Design review of a minibinder against an Actinomycetes NifU-like protein

Target sequence: MTEPEKIEQFRRTLAQDGYHLAVAESPGSVVVTITADPESCNDCLAPKAVLRGMLAPALGVPPEDIELRYPGEAGEDTEGKNT

Starting binder, 71 residues: SRRQLKQFLKLFLVFVMQNPDELEESLRFLREMFRREFGGMIEGDVERIIRAFREDIRRGERLLREVIRRL

The predicted pose of the binder on its target:
Amino acid sequence: MTEPEKIEQFRRTLAQDGYHLAVAESPGSVVVTITADPESCNDCLAPKAVLRGMLAPALGVPPEDIELRYPGEAGEDTEGKNT
Amino acid sequence: SRRQLKQFLKLFLVFVMQNPDELEESLRFLREMFRREFGGMIEGDVERIIRAFREDIRRGERLLREVIRRL
């Protein structure tokens, strides 16, 4: 099974639960962004360690080279609430 | 949570069937992630899944699909 086909299987599985996988490749690293539909629970995603471990073979990189971004995380707009 | 566990198992099913030549590594990953992330108190189900995959990957697949369906 090709790497693109492997990624699509994960994408479809996540889409069934209302989550959308986006992959941005660059030399030596991969950024994986997961967004959630409005009705989906941000806290219902599998832990990041799980996704890193499973996506790594499909992306062809070590898990530590995957920058995984979950919905509602990093607070690009919510960073300042501080509570 | 139950939803996180269900999603984890659905993703693991995809993962294990994509990497059949790495079965033991995949099963080790399942055991470790389950214990670390899902509390470790449901060891029996995970160990049954692992044993089934070791005996016959198709038996493992069928058992895991059944477990997923019940969640």
């Amino acid at each position: 099974m090709t790497e693109p086909e492997k990624i699509e299987q994960f994408r479809r599985t996540l889409a069934q639960d209302g989550y959308h996988l986006a992959v941005a490749e660059s030399p030596g690293s991969v950024v994986v962004t997961i967004t959630a539909d409005p009705e989906s629970c941000n806290d219902c995603l599998a832990p990041k360690a799980v996704l890193r471990g499973m996506l790594a073979p499909a992306l062809g990189v070590p898990p530590e080279d995957i920058e995984l971004r979950y919905p509602g995380e990093a607070g690009e707009d919510t960073e300042g609430k501080n509570t | 949570s139950r939803r996180q566990l269900k999603q984890f198992l659905k993703l693991f099913l995809v993962f294990v069937m994509q990497n059949p030549d790495e079965l033991e590594e995949s099963l080790r990953f399942l055991r470790e992630m389950f214990r670390r992330e899902f509390g470790g108190m449901i060891e029996g189900d995970v160990e049954r899944i692992i044993r089934a995959f070791r005996e016959d990957i198709r038996r493992g697949e069928r058992l895991l699909r059944e477990v997923i369906r019940r969640l």

The target site combined a hydrophobic patch (F10, L14, V50, L51, M54, P57), a polar rim (K6, Q9, T13, D17) and a loop running from D43 to P47. The binder's first helix met the loop with R3, Q4 and Q7, the patch with F8, L11, F12, V14 and F15, and the rim with K10, Q18 and N19. Its second helix lay against the target between P47 and M54. Every structure and binding outcome here was computed, not measured.

Round 1, Q7->R/V14->M, was predicted to bind far more loosely than the start, which remained the parent sequence. Binder Q7 had hydrogen-bonded to target D17 and the A46 backbone. Arginine formed a salt bridge with D17 but gave up the backbone bond, while binder positions 14, 15 and 18 all lost contact with target F10. Either loss could have outweighed the new charge pair.

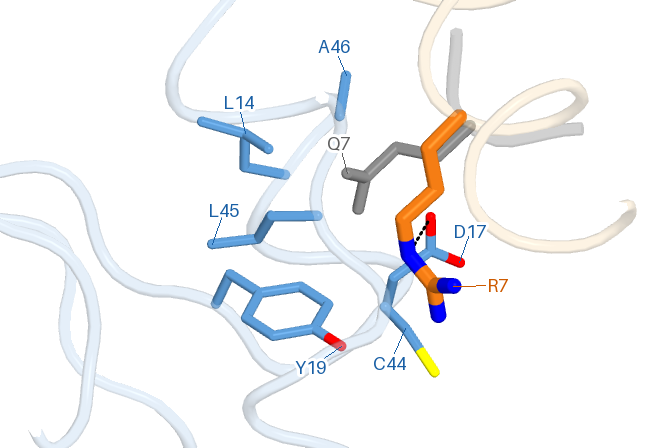
Q7->R is shown near target D17, Y19 and A46, with the old side chain gray, the new one orange and target residues blue. Dashes in these pictures mark polar contacts in a single prediction; the description keeps to bonds found in a majority of the models.

Round 2 tried Q7->N/E43->P, which was computed to stabilize binding and became the parent sequence. Asparagine, one carbon shorter, dropped the bond to target D17 but still rested on L45 and bonded to the A46 backbone. Binder position 43, in the third helix, had no lasting target contact before or after, so the contacts offered no clear reason for the gain.

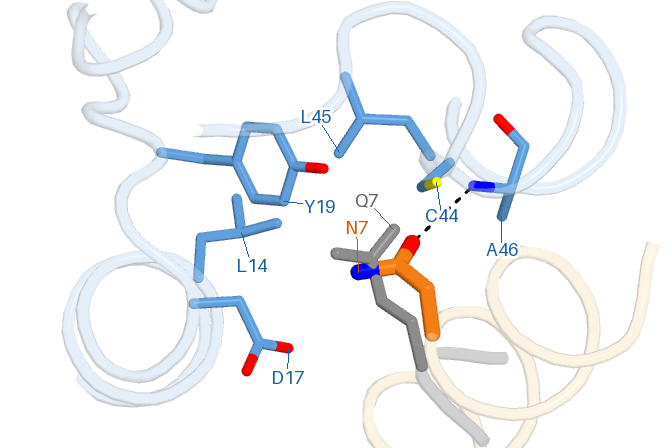
Q7->N is shown with target D17, L45 and A46.

Round 3 set R3->V/K10->H against the parent sequence, and its predicted binding was inferior. Valine still touched target C44, but histidine, usually uncharged, replaced the salt bridge to target D17 with a hydrogen bond. Losing that charge pair was a plausible cost, and neither change was kept.

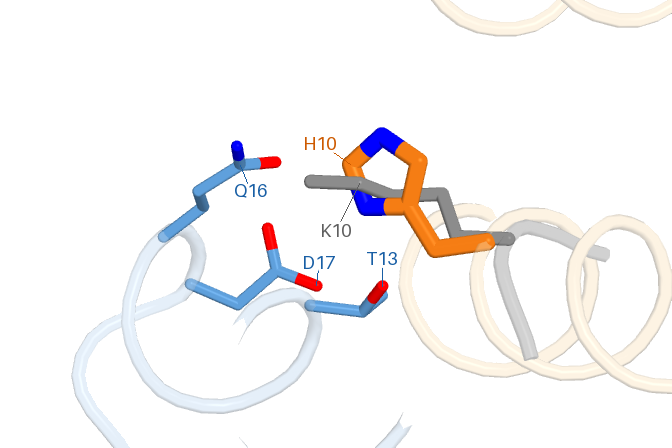
K10->H is shown with target T13, Q16 and D17.

In round 4, K10->Q/L11->E was expected to bind far more loosely and was discarded. No reliable bound structure emerged. In the parent sequence, K10 paired with target D17 and L11 sat against target L14 and M54. The changes probably removed that attraction while forcing a carboxylate, which is costly to strip of water, onto the hydrophobic patch.

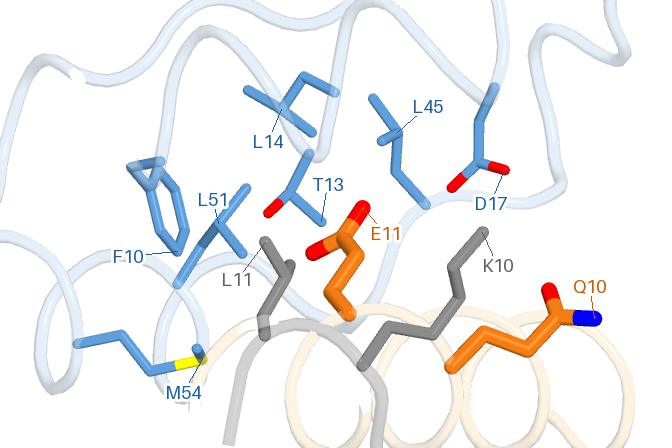
K10->Q/L11->E is shown with target L14, D17 and M54.

The computed verdict on round 5, N7->R/L11->N, was strongly destabilizing for binding, and the parent sequence stood. This binder could not be placed with confidence either. Asparagine is neutral, so polarity alone may be unwelcome at binder position 11, although arginine at position 7 had also featured in the large loss of round 1.

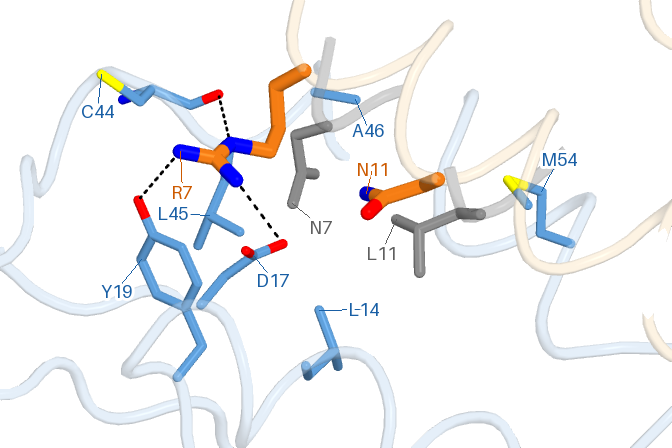
N7->R/L11->N is shown with target L14, D17, A46 and M54.

Compared with the parent sequence, N7->H/Q18->T in round 6 had inferior predicted binding and was dropped. Histidine leaned on target D17, Y19 and L45 without bonding to the A46 backbone. Threonine kept a backbone hydrogen bond with target K6 but lost the bond to Q9. Both replaced amides had thus made a polar link that their substitutes missed.

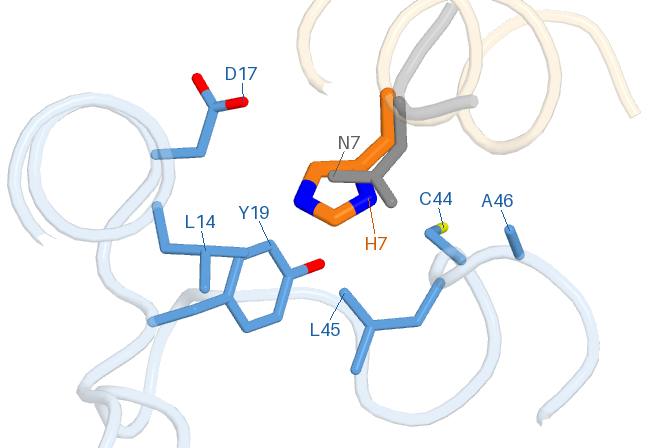
N7->H is shown with target D17, Y19, L45 and A46.

With E55->R/I57->P, round 7 was predicted to bind more tightly, and both changes were carried forward. Neither binder position, in the third and fourth helices respectively, held a steady contact with the target. Elsewhere, binder Q18 reached target F10 and binder F29 reached target G53. Proline may have adjusted how the helices sat together, but the two changes were not tested apart.

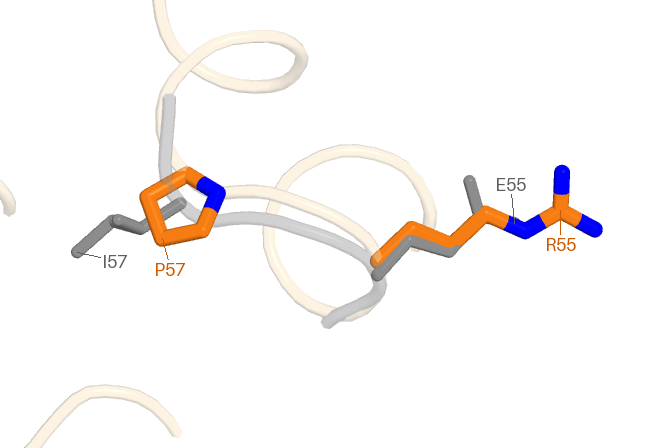
E55->R/I57->P is shown with no target residue close enough to draw.

Round 8 brought N7->Y/Q18->Y, modelled as strongly destabilizing for binding and not retained. Binder Y7 spread over target L14, D17, Y19 and L45 but lost the A46 backbone bond. Binder Y18 touched target M1 and Q9, giving up the hydrogen bonds to K6 and Q9 and the contact with F10. Aromatic surface appeared to be a poor exchange for those bonds.

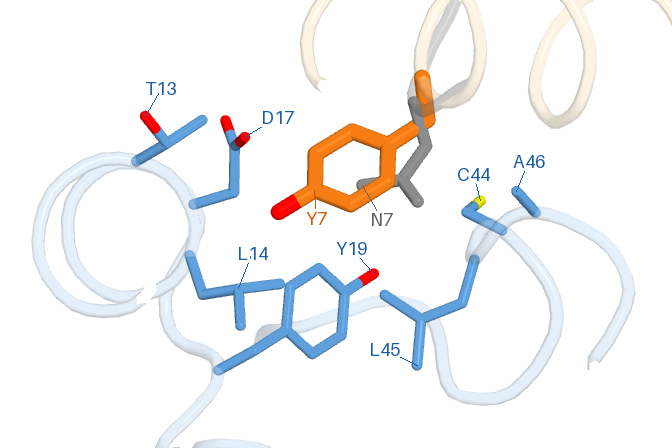
N7->Y is shown with target L14, D17, Y19 and L45.

Round 9 compared Q18->R/F29->Y with the parent sequence, and its computed binding was far inferior. Arginine lay against target M1, K6 and Q9 without glutamine's hydrogen bonds, and its charge may have been unfavorable beside K6. Binder Y29 gained a hydrogen bond to the target V50 backbone in place of packing against that residue. Both changes were set aside.

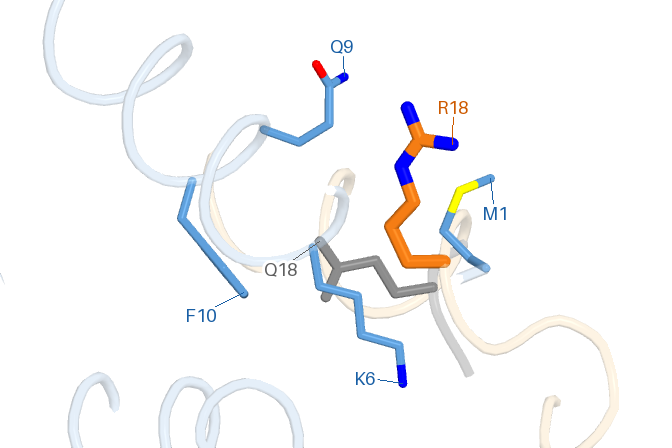
Q18->R is shown with target M1, K6, Q9 and F10.

In round 10, N7->S/V14->Y was predicted to bind far more loosely and was rejected. Serine preserved the contact with target L45 and the bond to A46. Binder V14 had nestled among target Q9, F10 and T13, whereas tyrosine touched only T13, and nearby binder Q18 lost its bond to the target K6 backbone. This suggested that position 14 had little room for bulk, consistent with methionine in round 1, though serine may have contributed.

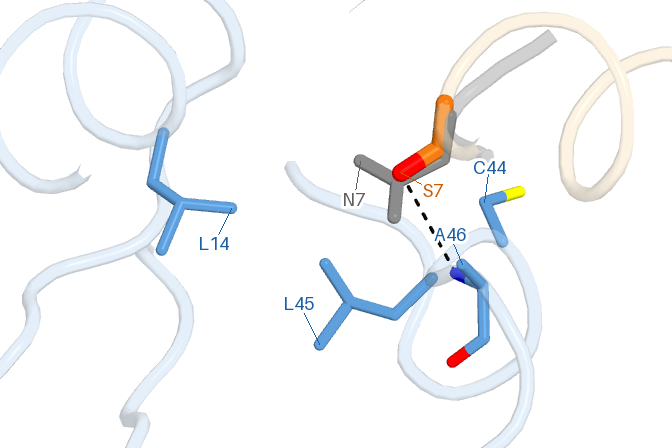
N7->S is shown with target C44, L45 and A46.

For round 11, Q4->Y/E37->I, the predicted effect on binding was destabilizing, leaving the parent sequence in place. Tyrosine covered the target loop from C44 to P47 but lost glutamine's bond to the L45 backbone, and binder N7 lost its own hold on L45 and A46. Isoleucine touched target P47 as glutamate had, making the disturbed loop bonds the likelier cause.

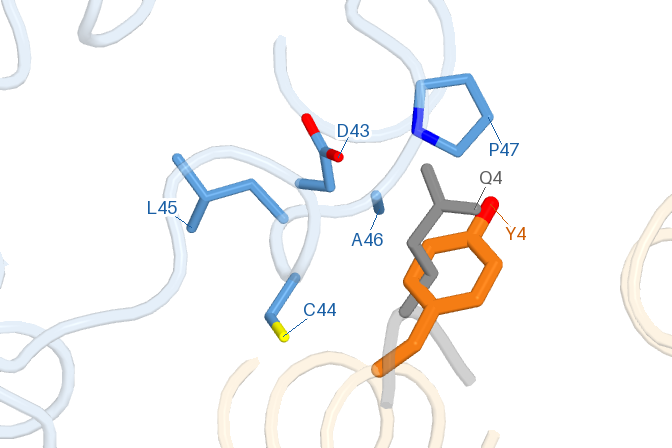
Q4->Y is shown with the target loop from D43 to P47.

Round 12 weighed F34->M/G44->R against the parent sequence, and its modelled binding was superior, so both changes were adopted. Neither binder position, in the second and third helices respectively, engaged the target steadily. Binder F8 gained contact with target M54, and binder M33 with target A49. A subtle repacking was possible, but the F8 contact had also appeared in losing variants and could not explain the result alone.

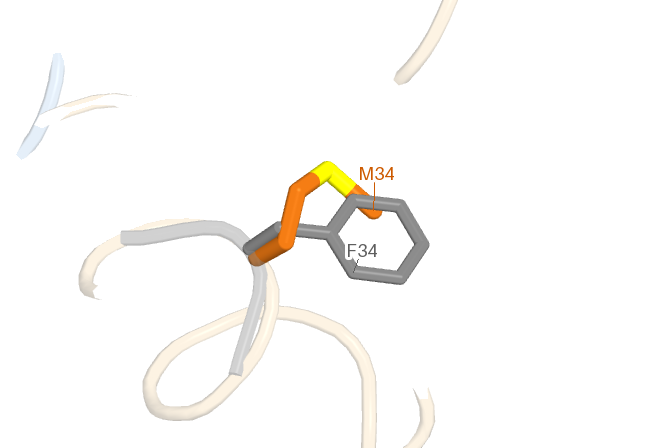
F34->M is shown with no target residue within drawing range.

Round 13, Q4->K/F29->W, was expected to bind more loosely and was not kept. Lysine formed a salt bridge with target D43 but, like tyrosine before it, forfeited the L45 backbone bond. Tryptophan stayed on target V50 and M54 while losing G53, and binder F15 and Q18 slipped off target F10. Once again, a new charge pair did not seem to repay what was lost.

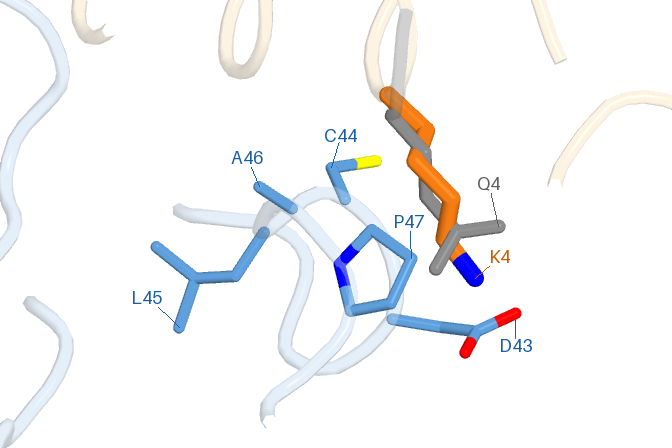
Q4->K is shown with target D43, C44, L45 and P47.

The changes in round 14, F8->Y/Q18->W, were computed to be strongly destabilizing for binding and were discarded. Tyrosine retained phenylalanine's contacts with target V50 and M54, although its hydroxyl may have suited that nonpolar surface poorly. Tryptophan touched only target M1 and K6 and made neither of glutamine's hydrogen bonds. Like threonine, tyrosine and arginine at binder position 18, it missed the bond to target Q9.

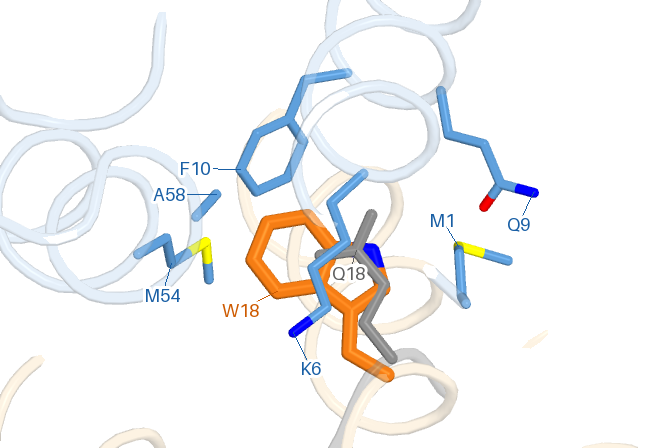
Q18->W is shown with target M1, K6, Q9 and F10.

Against the parent sequence, L11->P/V14->Y in round 15 showed far inferior predicted binding and was dropped. There was no trustworthy complex to inspect. Binder L11 and V14 had together covered target Q9, F10, T13, L14 and M54. Proline lacks the backbone hydrogen that a helix needs and probably distorted the main binding helix, while tyrosine may have crowded position 14.

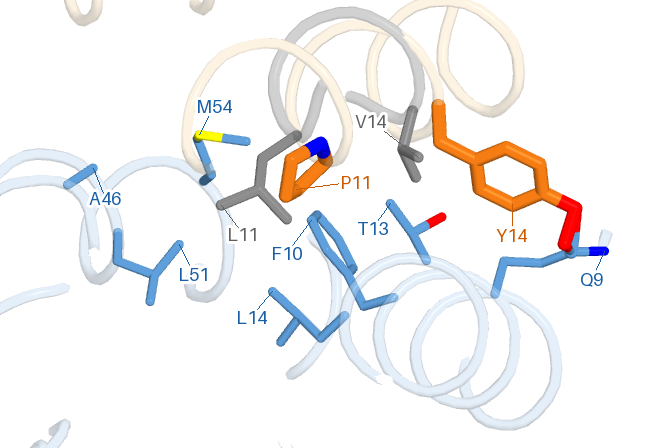
L11->P/V14->Y is shown with target Q9, F10, T13, L14 and M54.

In round 16, I42->L/R59->E was predicted to bind more tightly and became the parent sequence. Binder positions 42, in a loop, and 59, in the fourth helix, made no persistent target contact. Binder L11 picked up target F10 and binder E37 picked up target V50, while binder F15 and Q18 left F10 and binder M33 left target A49. This mixed exchange did not clearly account for the improvement.

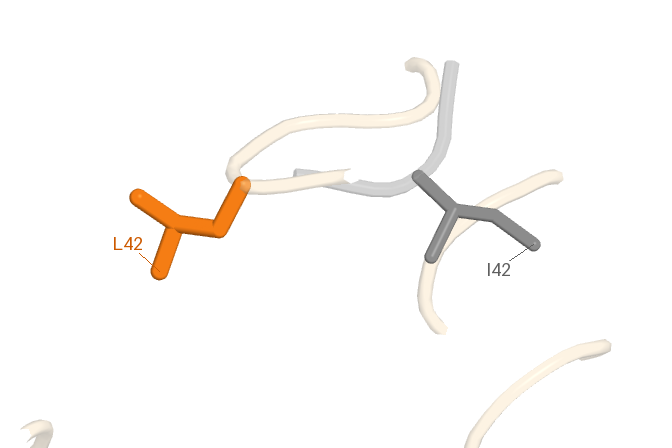
I42->L is shown with the old binder laid onto the new pose and no target residue near enough to draw.

The round 16 design was the best overall, with a confidently modelled interface and predicted binding far better than the start. It carried Q7->N/F34->M/I42->L/E43->P/G44->R/E55->R/I57->P/R59->E.

Final binder: SRRQLKNFLKLFLVFVMQNPDELEESLRFLREMMRREFGGMLPRDVERIIRAFRRDPREGERLLREVIRRL

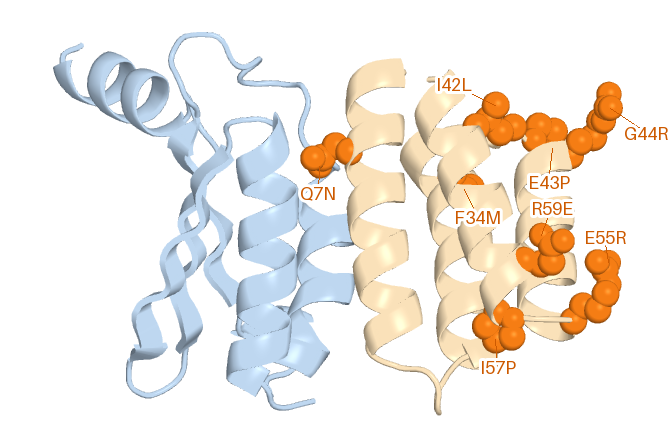
The final complex is shown with the target pale blue, the binder pale orange and side chains that differ from the start as orange spheres.

The predictions favored an unbroken first helix with a nonpolar center. That meant binder L11 against target L14 and M54, a compact V14 against target Q9, F10 and T13, and binder F8, F12, F15 and F29 around target M54. Binder M33, E37 and F38 extended the interface over target P47 and V50. At the edges, the preference was for well-placed polar groups: binder Q4 and N7 bonding to the target backbone at L45 and A46, binder K10 pairing with target D17, and binder Q18 bonding to target Q9 and the K6 backbone.

The predictions disfavored polar residues or proline at binder position 11, bulk at 14, loss of the positive charge at 10, and rings or long cations in place of the amides at 4, 7 and 18. Because changes always came in pairs, these single-position preferences remained inferences. Of the retained changes, only Q7->N steadily touched the target, so the predictions favored preserving the binding face while varying the scaffold behind it.